# Side-chain replacements in an antibody Fv modelled against a DUF7296 domain-containing protein

A surface that mixes carboxylates with aromatic rings poses a double problem for a binder. Acidic groups need polar partners to make up for the water they lose on burial, while the rings between them need closely fitting nonpolar surface. The site studied here, on a DUF7296 domain-containing protein, presented both.

Target sequence: MYFTFYQSNPGGFTIVNDSVCDVVIIETDTADQANKKAEEIGIYFDGCSTGNDCPCCGDRWDAQYSDDKGTEEPELYGVPVYEVKSGLFRSQAYIYHLDGTKEVVNFRDN

Starting Fv: VH: QVQLQQSGPELVKPGASVKISCKASGYDFTKYAISWVKQRPGEGPEWIGRIDPGDGSSSSTGKFKDKATLTADKSSNTAYIHLSSLTSEDSAVYFCARIRSSGTLDYWGQGTTLTVSS VL: DIQMTQSPASLSASVGEAVTITCRLSENIEPEIAWYQQKQGKSPQLLVYRIVKLGEGVPSRFSGSGSGTQFSLKINSLQPEDFGTYYCQHSYDGLFTFGGGTKLEIK

Predicted starting complex, target first:
Amino acid sequence: MYFTFYQSNPGGFTIVNDSVCDVVIIETDTADQANKKAEEIGIYFDGCSTGNDCPCCGDRWDAQYSDDKGTEEPELYGVPVYEVKSGLFRSQAYIYHLDGTKEVVNFRDN
Amino acid sequence: QVQLQQSGPELVKPGASVKISCKASGYDFTKYAISWVKQRPGEGPEWIGRIDPGDGSSSSTGKFKDKATLTADKSSNTAYIHLSSLTSEDSAVYFCARIRSSGTLDYWGQGTTLTVSS
Amino acid sequence: DIQMTQSPASLSASVGEAVTITCRLSENIEPEIAWYQQKQGKSPQLLVYRIVKLGEGVPSRFSGSGSGTQFSLKINSLQPEDFGTYYCQHSYDGLFTFGGGTKLEIK
Repeated sequence: MYFTFYQSNPGGFTIVNDSVCDVVIIETDTADQANKKAEEIGIYFDGCSTGNDCPCCGDRWDAQYSDDKGTEEPELYGVPVYEVKSGLFRSQAYIYHLDGTKEVVNFRDN
Repeated sequence: QVQLQQSGPELVKPGASVKISCKASGYDFTKYAISWVKQRPGEGPEWIGRIDPGDGSSSSTGKFKDKATLTADKSSNTAYIHLSSLTSEDSAVYFCARIRSSGTLDYWGQGTTLTVSS
Repeated sequence: DIQMTQSPASLSASVGEAVTITCRLSENIEPEIAWYQQKQGKSPQLLVYRIVKLGEGVPSRFSGSGSGTQFSLKINSLQPEDFGTYYCQHSYDGLFTFGGGTKLEIK
């Protein structure tokens, strides 16, 4: 199952590097496994509580709720990522597949 | 378990002031902002503003800037809304709610009914 | 000023039916849409956040969707406990705005 992590922009910016971008999608069996994998990748939760994020702006990342069932394919706001034709604020997604491969999907305004 | 416990119902006269409390438990109070929301009978919720308990900063909509003052007391884990110059238009249920990332209100207090009658 | 228009204002449906509630924004913005359910005399409860994600403990018969200026909450196979009032909520630039609500009644 796929679990989508959306990055908020506390402080007016998002973190983009080889490991994370504004949308990170992780394939695991459960939401809890997805959260663990996310932290291994460089996603951090509870940023306000740990001092990584300002309380005024909120957390950069949300953990998946433990009862979140995910989706059968990677999605951006309910649309399969391979079918997204334009993402207003989303230029790409990183997909971490169960087999250990990382895929980059670029969205284009056509 | 996150809980927001609000003070009890208030019955006040026009022109008076009132202070409604919202006591937080089950999380670090200083790390999440608290929203205040007004709901009149038969109407939808109306956002008043937020208080950041970490640094005490607050903001509210222009409609409420002269009506409501939002504060927090870190030592008691309690947020407050102070409503001044009360009229019958201020009669409503007032909720506190915790702001999570993405602008989501994930935990709500039980509500405090304010009745302003002459 | 970003206005939210929620429709319909009221809706009657039978147990087992599917219903859709719509929320429209006056502008195309970043999609920070949430949906709440409110039972009479109670506080609102989170159903959906980030347009599509279910809140904790929310049954899978609820689903959110939308993009641009139009967003929807769908309830499949209505249950008796689903009647109440539903609100959409948008947050943008630090401001929170609620829709006018949809009262869902059992036929």

All structures and outcomes below were computed from predicted complexes, and none was measured. Binder residues carry the prefix H: (heavy chain) or L: (light chain), target residues carry none, and numbering is sequential along each chain.

In the starting model, H:R100 and L:R50 formed salt bridges with D62, and L:K53 formed one with D68. L:Y49 and L:E56 lay against Y65, while L:P31, L:I51 and L:V52 gathered around Y77. Each mutant was made from and compared with the working design, the best so far, which was initially this Fv.

## L:G94F

With L:G94F, predicted binding was essentially unaffected. The CDR-L3 glycine had no steady target contact, whereas phenylalanine reached C57. New heavy-chain hydrogen bonds also appeared, without a net benefit.

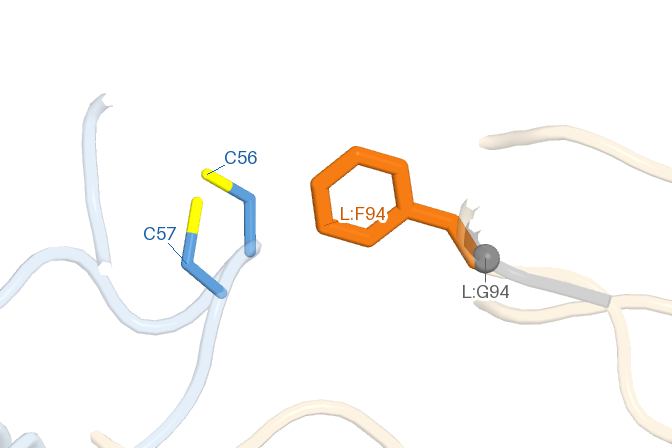
L:G94F near C56 and C57, with the old residue in gray, the new in orange and the target's residues in blue. In every panel, a dashed line is a polar contact in that particular model; a bond that most other predictions lack is treated as absent in the text.

## L:V52L

The L:V52L mutant was predicted to bind worse. Both side chains rested on Y77 from CDR-L2, so the contacts did not explain the loss. The longer leucine may have fitted less comfortably beside the ring.

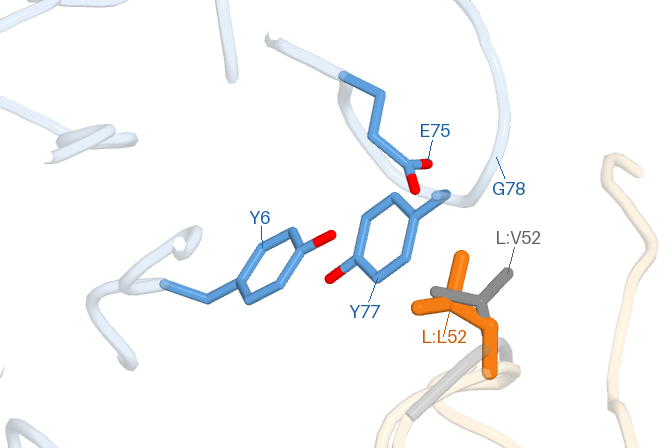
L:V52L with Y6, E75, Y77 and G78.

## L:R50T/L:E56M

Against the working design, L:R50T/L:E56M was computed to be equivalent. Threonine lost arginine's salt bridge to D62 and hydrogen bond to S8, but retained Y6 and reached Y77. Methionine, also in CDR-L2, kept Y65 and added D67. The pose shifted, and new packing may have offset the polar losses.

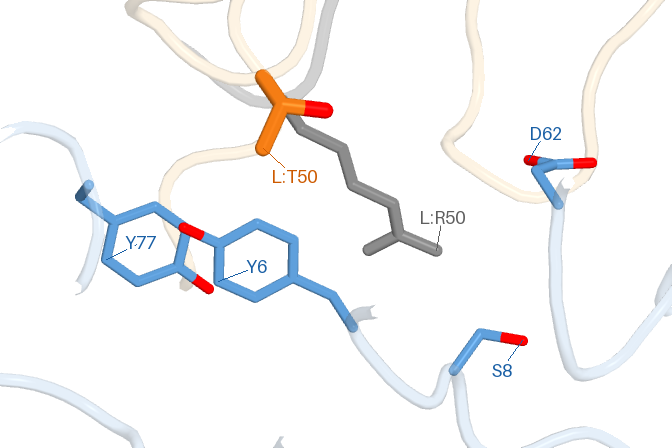
L:R50T with Y6, S8, D62 and Y77.

## H:R100Y

H:R100Y left predicted binding about the same. In CDR-H3, a salt bridge to D62 gave way to tyrosine packing against that aspartate, suggesting that this charge was dispensable while L:R50 supplied another.

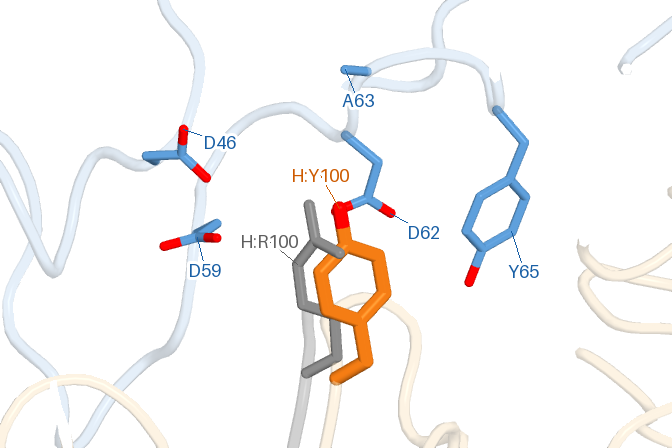
H:R100Y with D46, D59, D62 and Y65.

## H:D52R/L:R50Q

The H:D52R/L:R50Q mutant was expected to bind about equally well. The CDR-H2 aspartate had only grazed P55 and C56, whereas arginine lay against C56 and hydrogen-bonded to its backbone. Glutamine kept Y6 but lost S8 and D62. The pose moved and L:K53 lost its bridge to D68, so gains and losses may have cancelled.

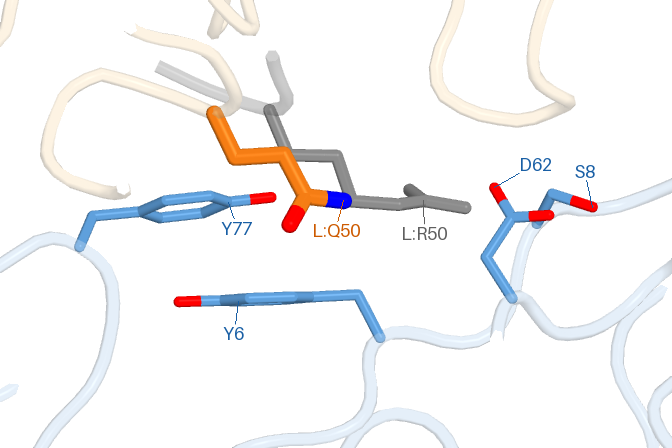
L:R50Q with Y6, S8, D62 and Y77.

## L:G55W

Compared with the working design, L:G55W was modelled as equivalent. Tryptophan turned a marginal CDR-L2 contact with Y65 into packing, but nearby L:G57 lost its backbone hydrogen bond to D67, possibly the price of accommodating the indole.

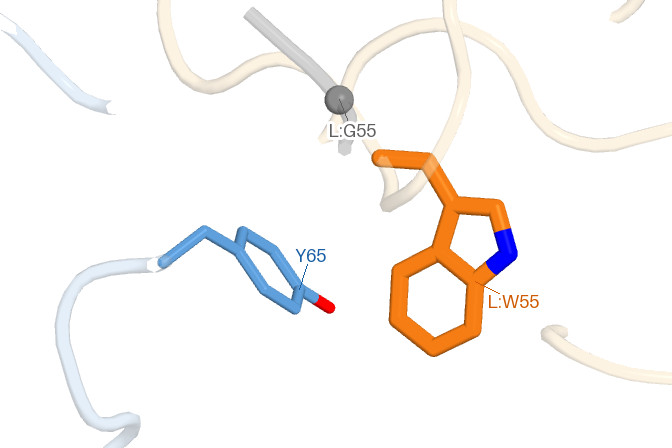
L:G55W beside Y65.

## H:S101A/L:R50K

For H:S101A/L:R50K, predicted binding hardly changed. Alanine stayed against D59 but lacked the hydroxyl with which serine could bond to D62. Lysine reproduced arginine's contacts with Y6, S8 and D62, as suits another long, cationic side chain.

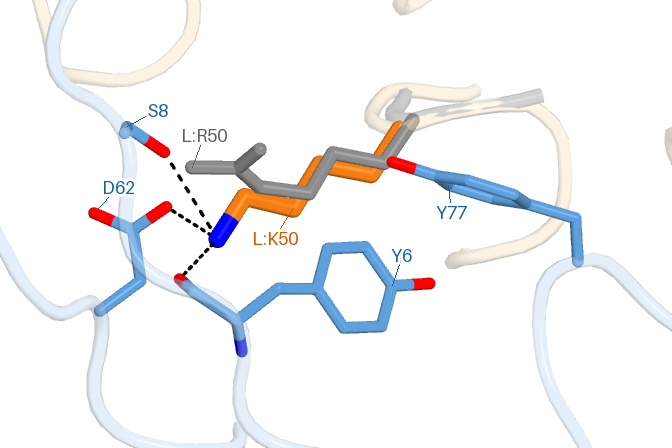
L:R50K with Y6, S8, D62 and Y77.

## L:Y49T

The L:Y49T mutant bound about equally well in the prediction. Shortening this framework residue removed its packing against Y65. New heavy-chain interactions, including a salt bridge from H:R100 to D46, may have compensated.

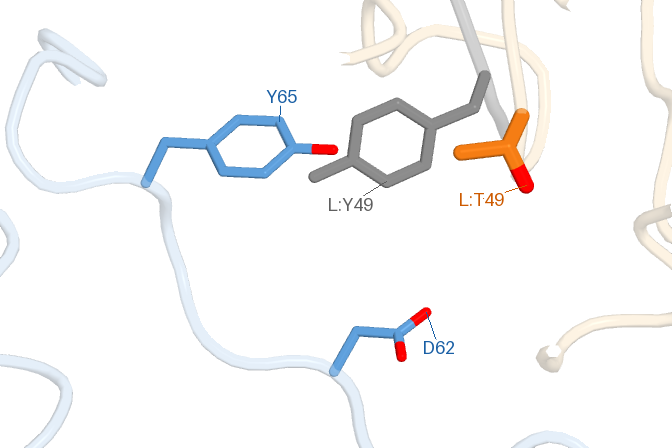
L:Y49T with D62 and Y65.

## H:S101K

Set against the working design, H:S101K was computed to be comparable. Serine had touched D59 and hydrogen-bonded to D62, whereas lysine merely lay against D62. Despite the acidic surroundings of CDR-H3, the added charge formed no salt bridge.

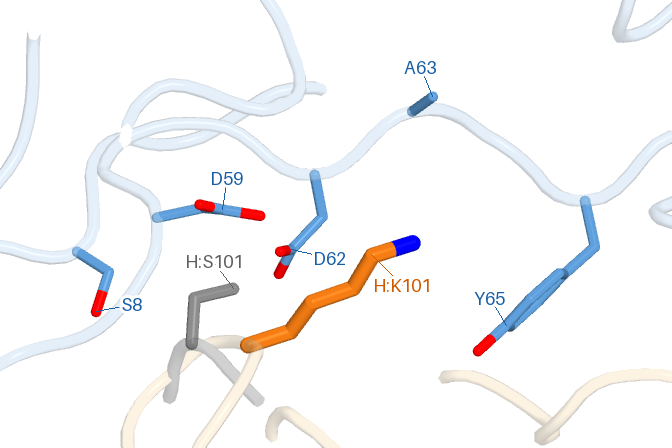
H:S101K with S8, D59, D62 and Y65.

## L:L54F

With L:L54F, modelled binding was largely unaffected. Both residues only brushed Y65, so the extra bulk in CDR-L2 found little use. Elsewhere, H:R100 gained contacts with A63 and Y65 while L:R50 lost its bridge to D62.

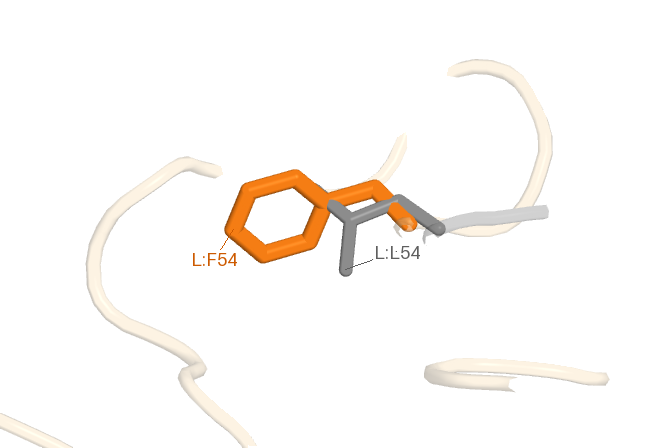
L:L54F, with no target residue near enough to be drawn.

## H:S102G

The H:S102G mutant was predicted to bind about as well. Serine had made only glancing contact with S8 and D62, and glycine still grazed S8, suggesting that this CDR-H3 hydroxyl contributed little.

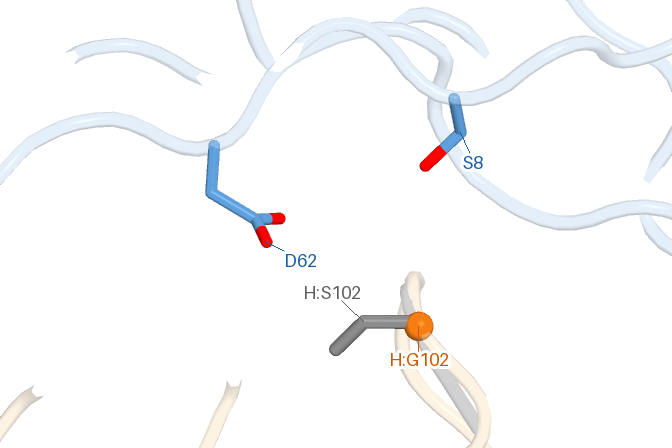
H:S102G with S8 and D62.

## L:Y49D/L:G55E

Relative to the working design, L:Y49D/L:G55E was predicted to be far weaker. L:Y49 had rested on Y65, with L:G55 close by, but the mutant could not be placed reliably on the target. Since each position had tolerated an uncharged replacement, repulsion between the new carboxylates and the acidic site was a plausible cause. Neither replacement could be blamed individually.

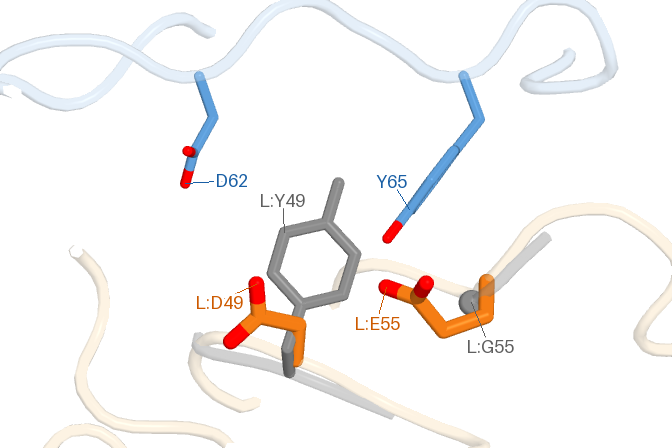
L:Y49D/L:G55E laid onto the earlier design's pose, with D62 and Y65.

## H:S102T

H:S102T had no appreciable effect on predicted binding. Threonine lost even serine's faint contacts with S8 and D62, consistent with the peripheral role suggested by glycine. The starting Fv remained the working design.

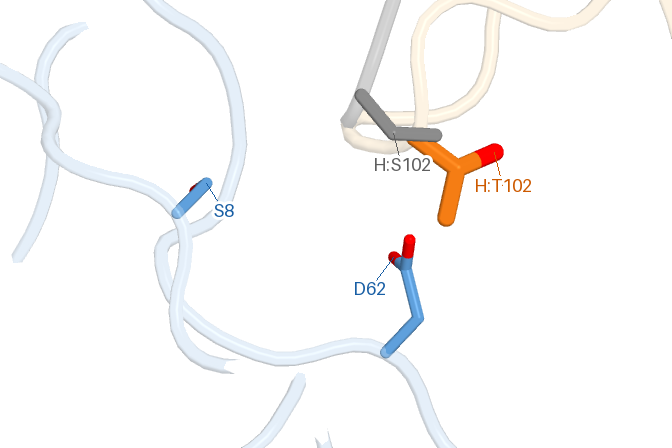
H:S102T with S8 and D62.

## L:I29L

The L:I29L mutant was predicted to bind better and became the working design. Either isomer scarcely reached F89, so the contacts offered no explanation. Moving the side-chain branch may have subtly adjusted CDR-L1.

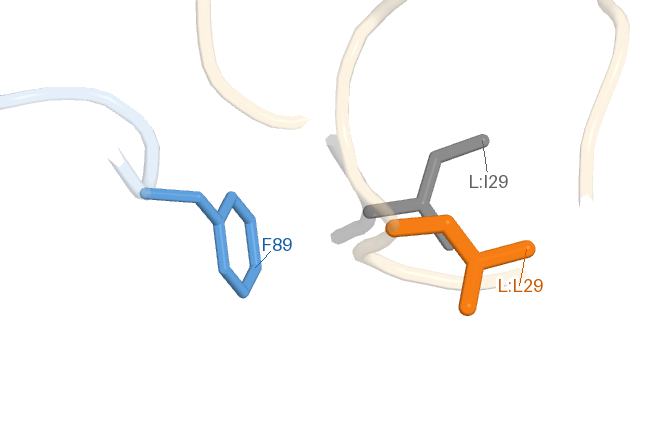
L:I29L near F89.

## L:I51L

Against the new working design, L:I51L was computed to be stronger and was carried forward. Leucine lay against Y77 as isoleucine had, but L:E30 gained packing and a hydrogen bond there, and H:D52 reached P55. H:Y32 lost contact with C48, and L:R50 its bond to S8. A better collective fit around Y77 may have outweighed those losses.

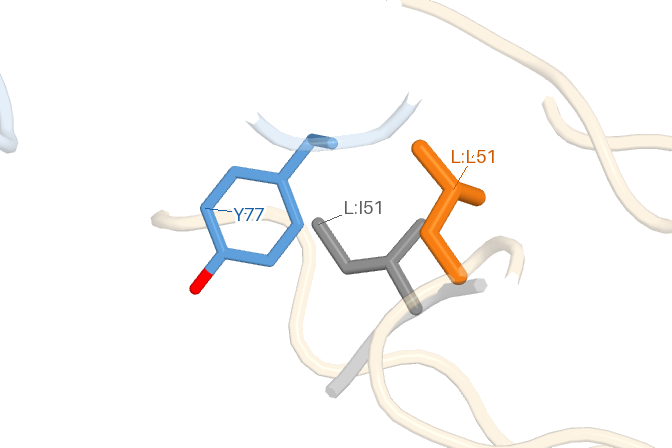
L:I51L beside Y77.

## L:E30Y/L:L51I

With L:E30Y/L:L51I, predicted binding suffered greatly. Glutamate had hydrogen-bonded to Y77, packed against Y77 and F89, and formed a salt bridge with R90. Tyrosine only lay against F89 and R90. The restored isoleucine still touched Y77, but L:E32 lost its packing and hydrogen bond there. The reversion undid the preceding gain, and disruption of the CDR-L1 polar network probably deepened the loss, although L:E30Y was not tested alone.

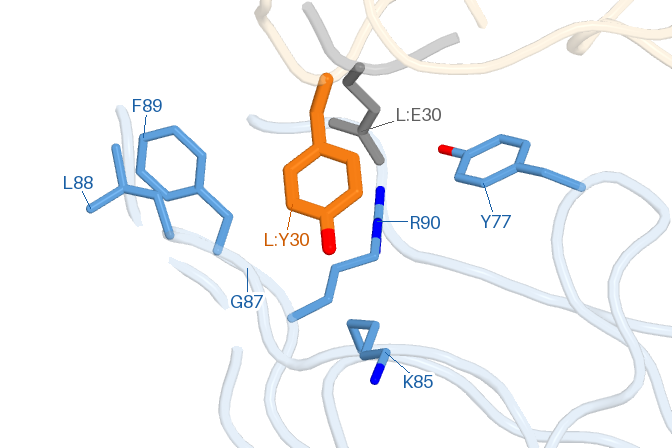
L:E30Y with Y77, L88, F89 and R90.

## H:K31H

The H:K31H mutant was expected to bind about equally well. In CDR-H1, lysine had touched C48 and S49 and bonded to the C48 backbone. Histidine kept S49 and moved its other packing and hydrogen bond to D46, apparently an even exchange.

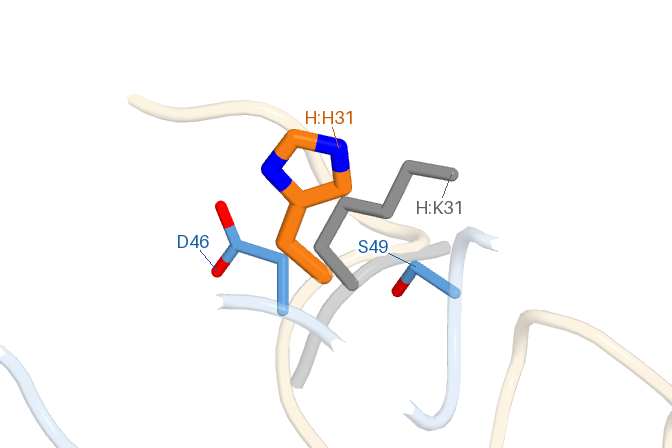
H:K31H with D46 and S49, the old binder laid onto the new pose.

## H:T104I/L:G94F

Compared with the working design, H:T104I/L:G94F was modelled as stronger and was retained. Neither original residue had a steady target contact. Isoleucine in CDR-H3 now brushed D62, phenylalanine lay against C57, and H:Y32 regained C48 and hydrogen-bonded to S49 and D59. L:G94F alone had been neutral in the starting Fv, so the gain could have reflected H:T104I, the pairing or the altered light-chain background.

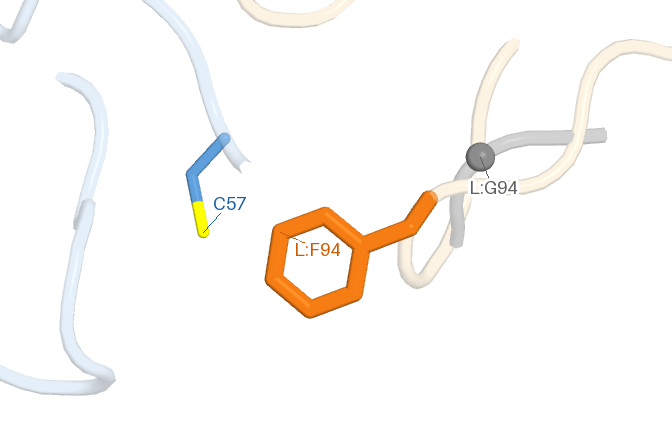
L:G94F beside C57.

## What the target asked of a binder

The best design overall was H:T104I/L:I29L/L:I51L/L:G94F, which had a confidently modelled interface and was predicted to bind far better than the starting Fv.

Final Fv: VH: QVQLQQSGPELVKPGASVKISCKASGYDFTKYAISWVKQRPGEGPEWIGRIDPGDGSSSSTGKFKDKATLTADKSSNTAYIHLSSLTSEDSAVYFCARIRSSGILDYWGQGTTLTVSS VL: DIQMTQSPASLSASVGEAVTITCRLSENLEPEIAWYQQKQGKSPQLLVYRLVKLGEGVPSRFSGSGSGTQFSLKINSLQPEDFGTYYCQHSYDFLFTFGGGTKLEIK

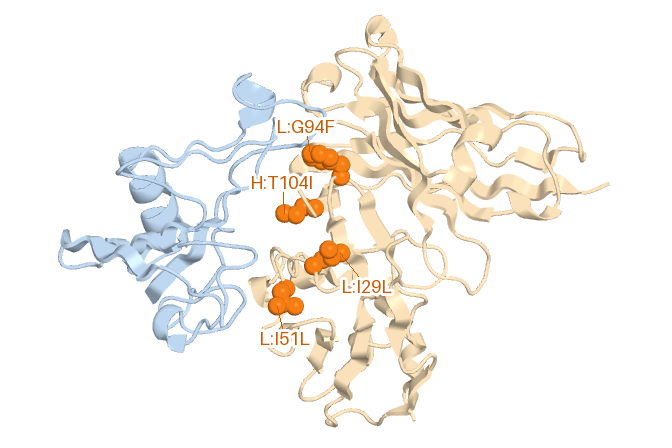
The final complex, with the target in pale blue, the binder in pale orange and side chains that differ from the start as orange spheres.

The predictions favored a close fit around Y77, with leucine at L:51 and valine rather than leucine at L:52. Alongside these, they favored leucine at L:29 and glutamates at L:30 and L:32 that bonded to both Y77 and R90. Isoleucine at H:104 and phenylalanine at L:94 were favored as a pair, with the ring against C57 and H:Y32 bonding to S49 and D59.

The acidic patch was met by H:R100, H:S101 and L:R50 at D62, and by L:K53 at D68. Individual contacts there could be traded, and neither an extra lysine at H:101 nor larger rings near Y65 improved predicted binding. The changes most clearly to be avoided, according to the models, were paired carboxylates at L:49 and L:55 and tyrosine at L:30 combined with a return to isoleucine at L:51.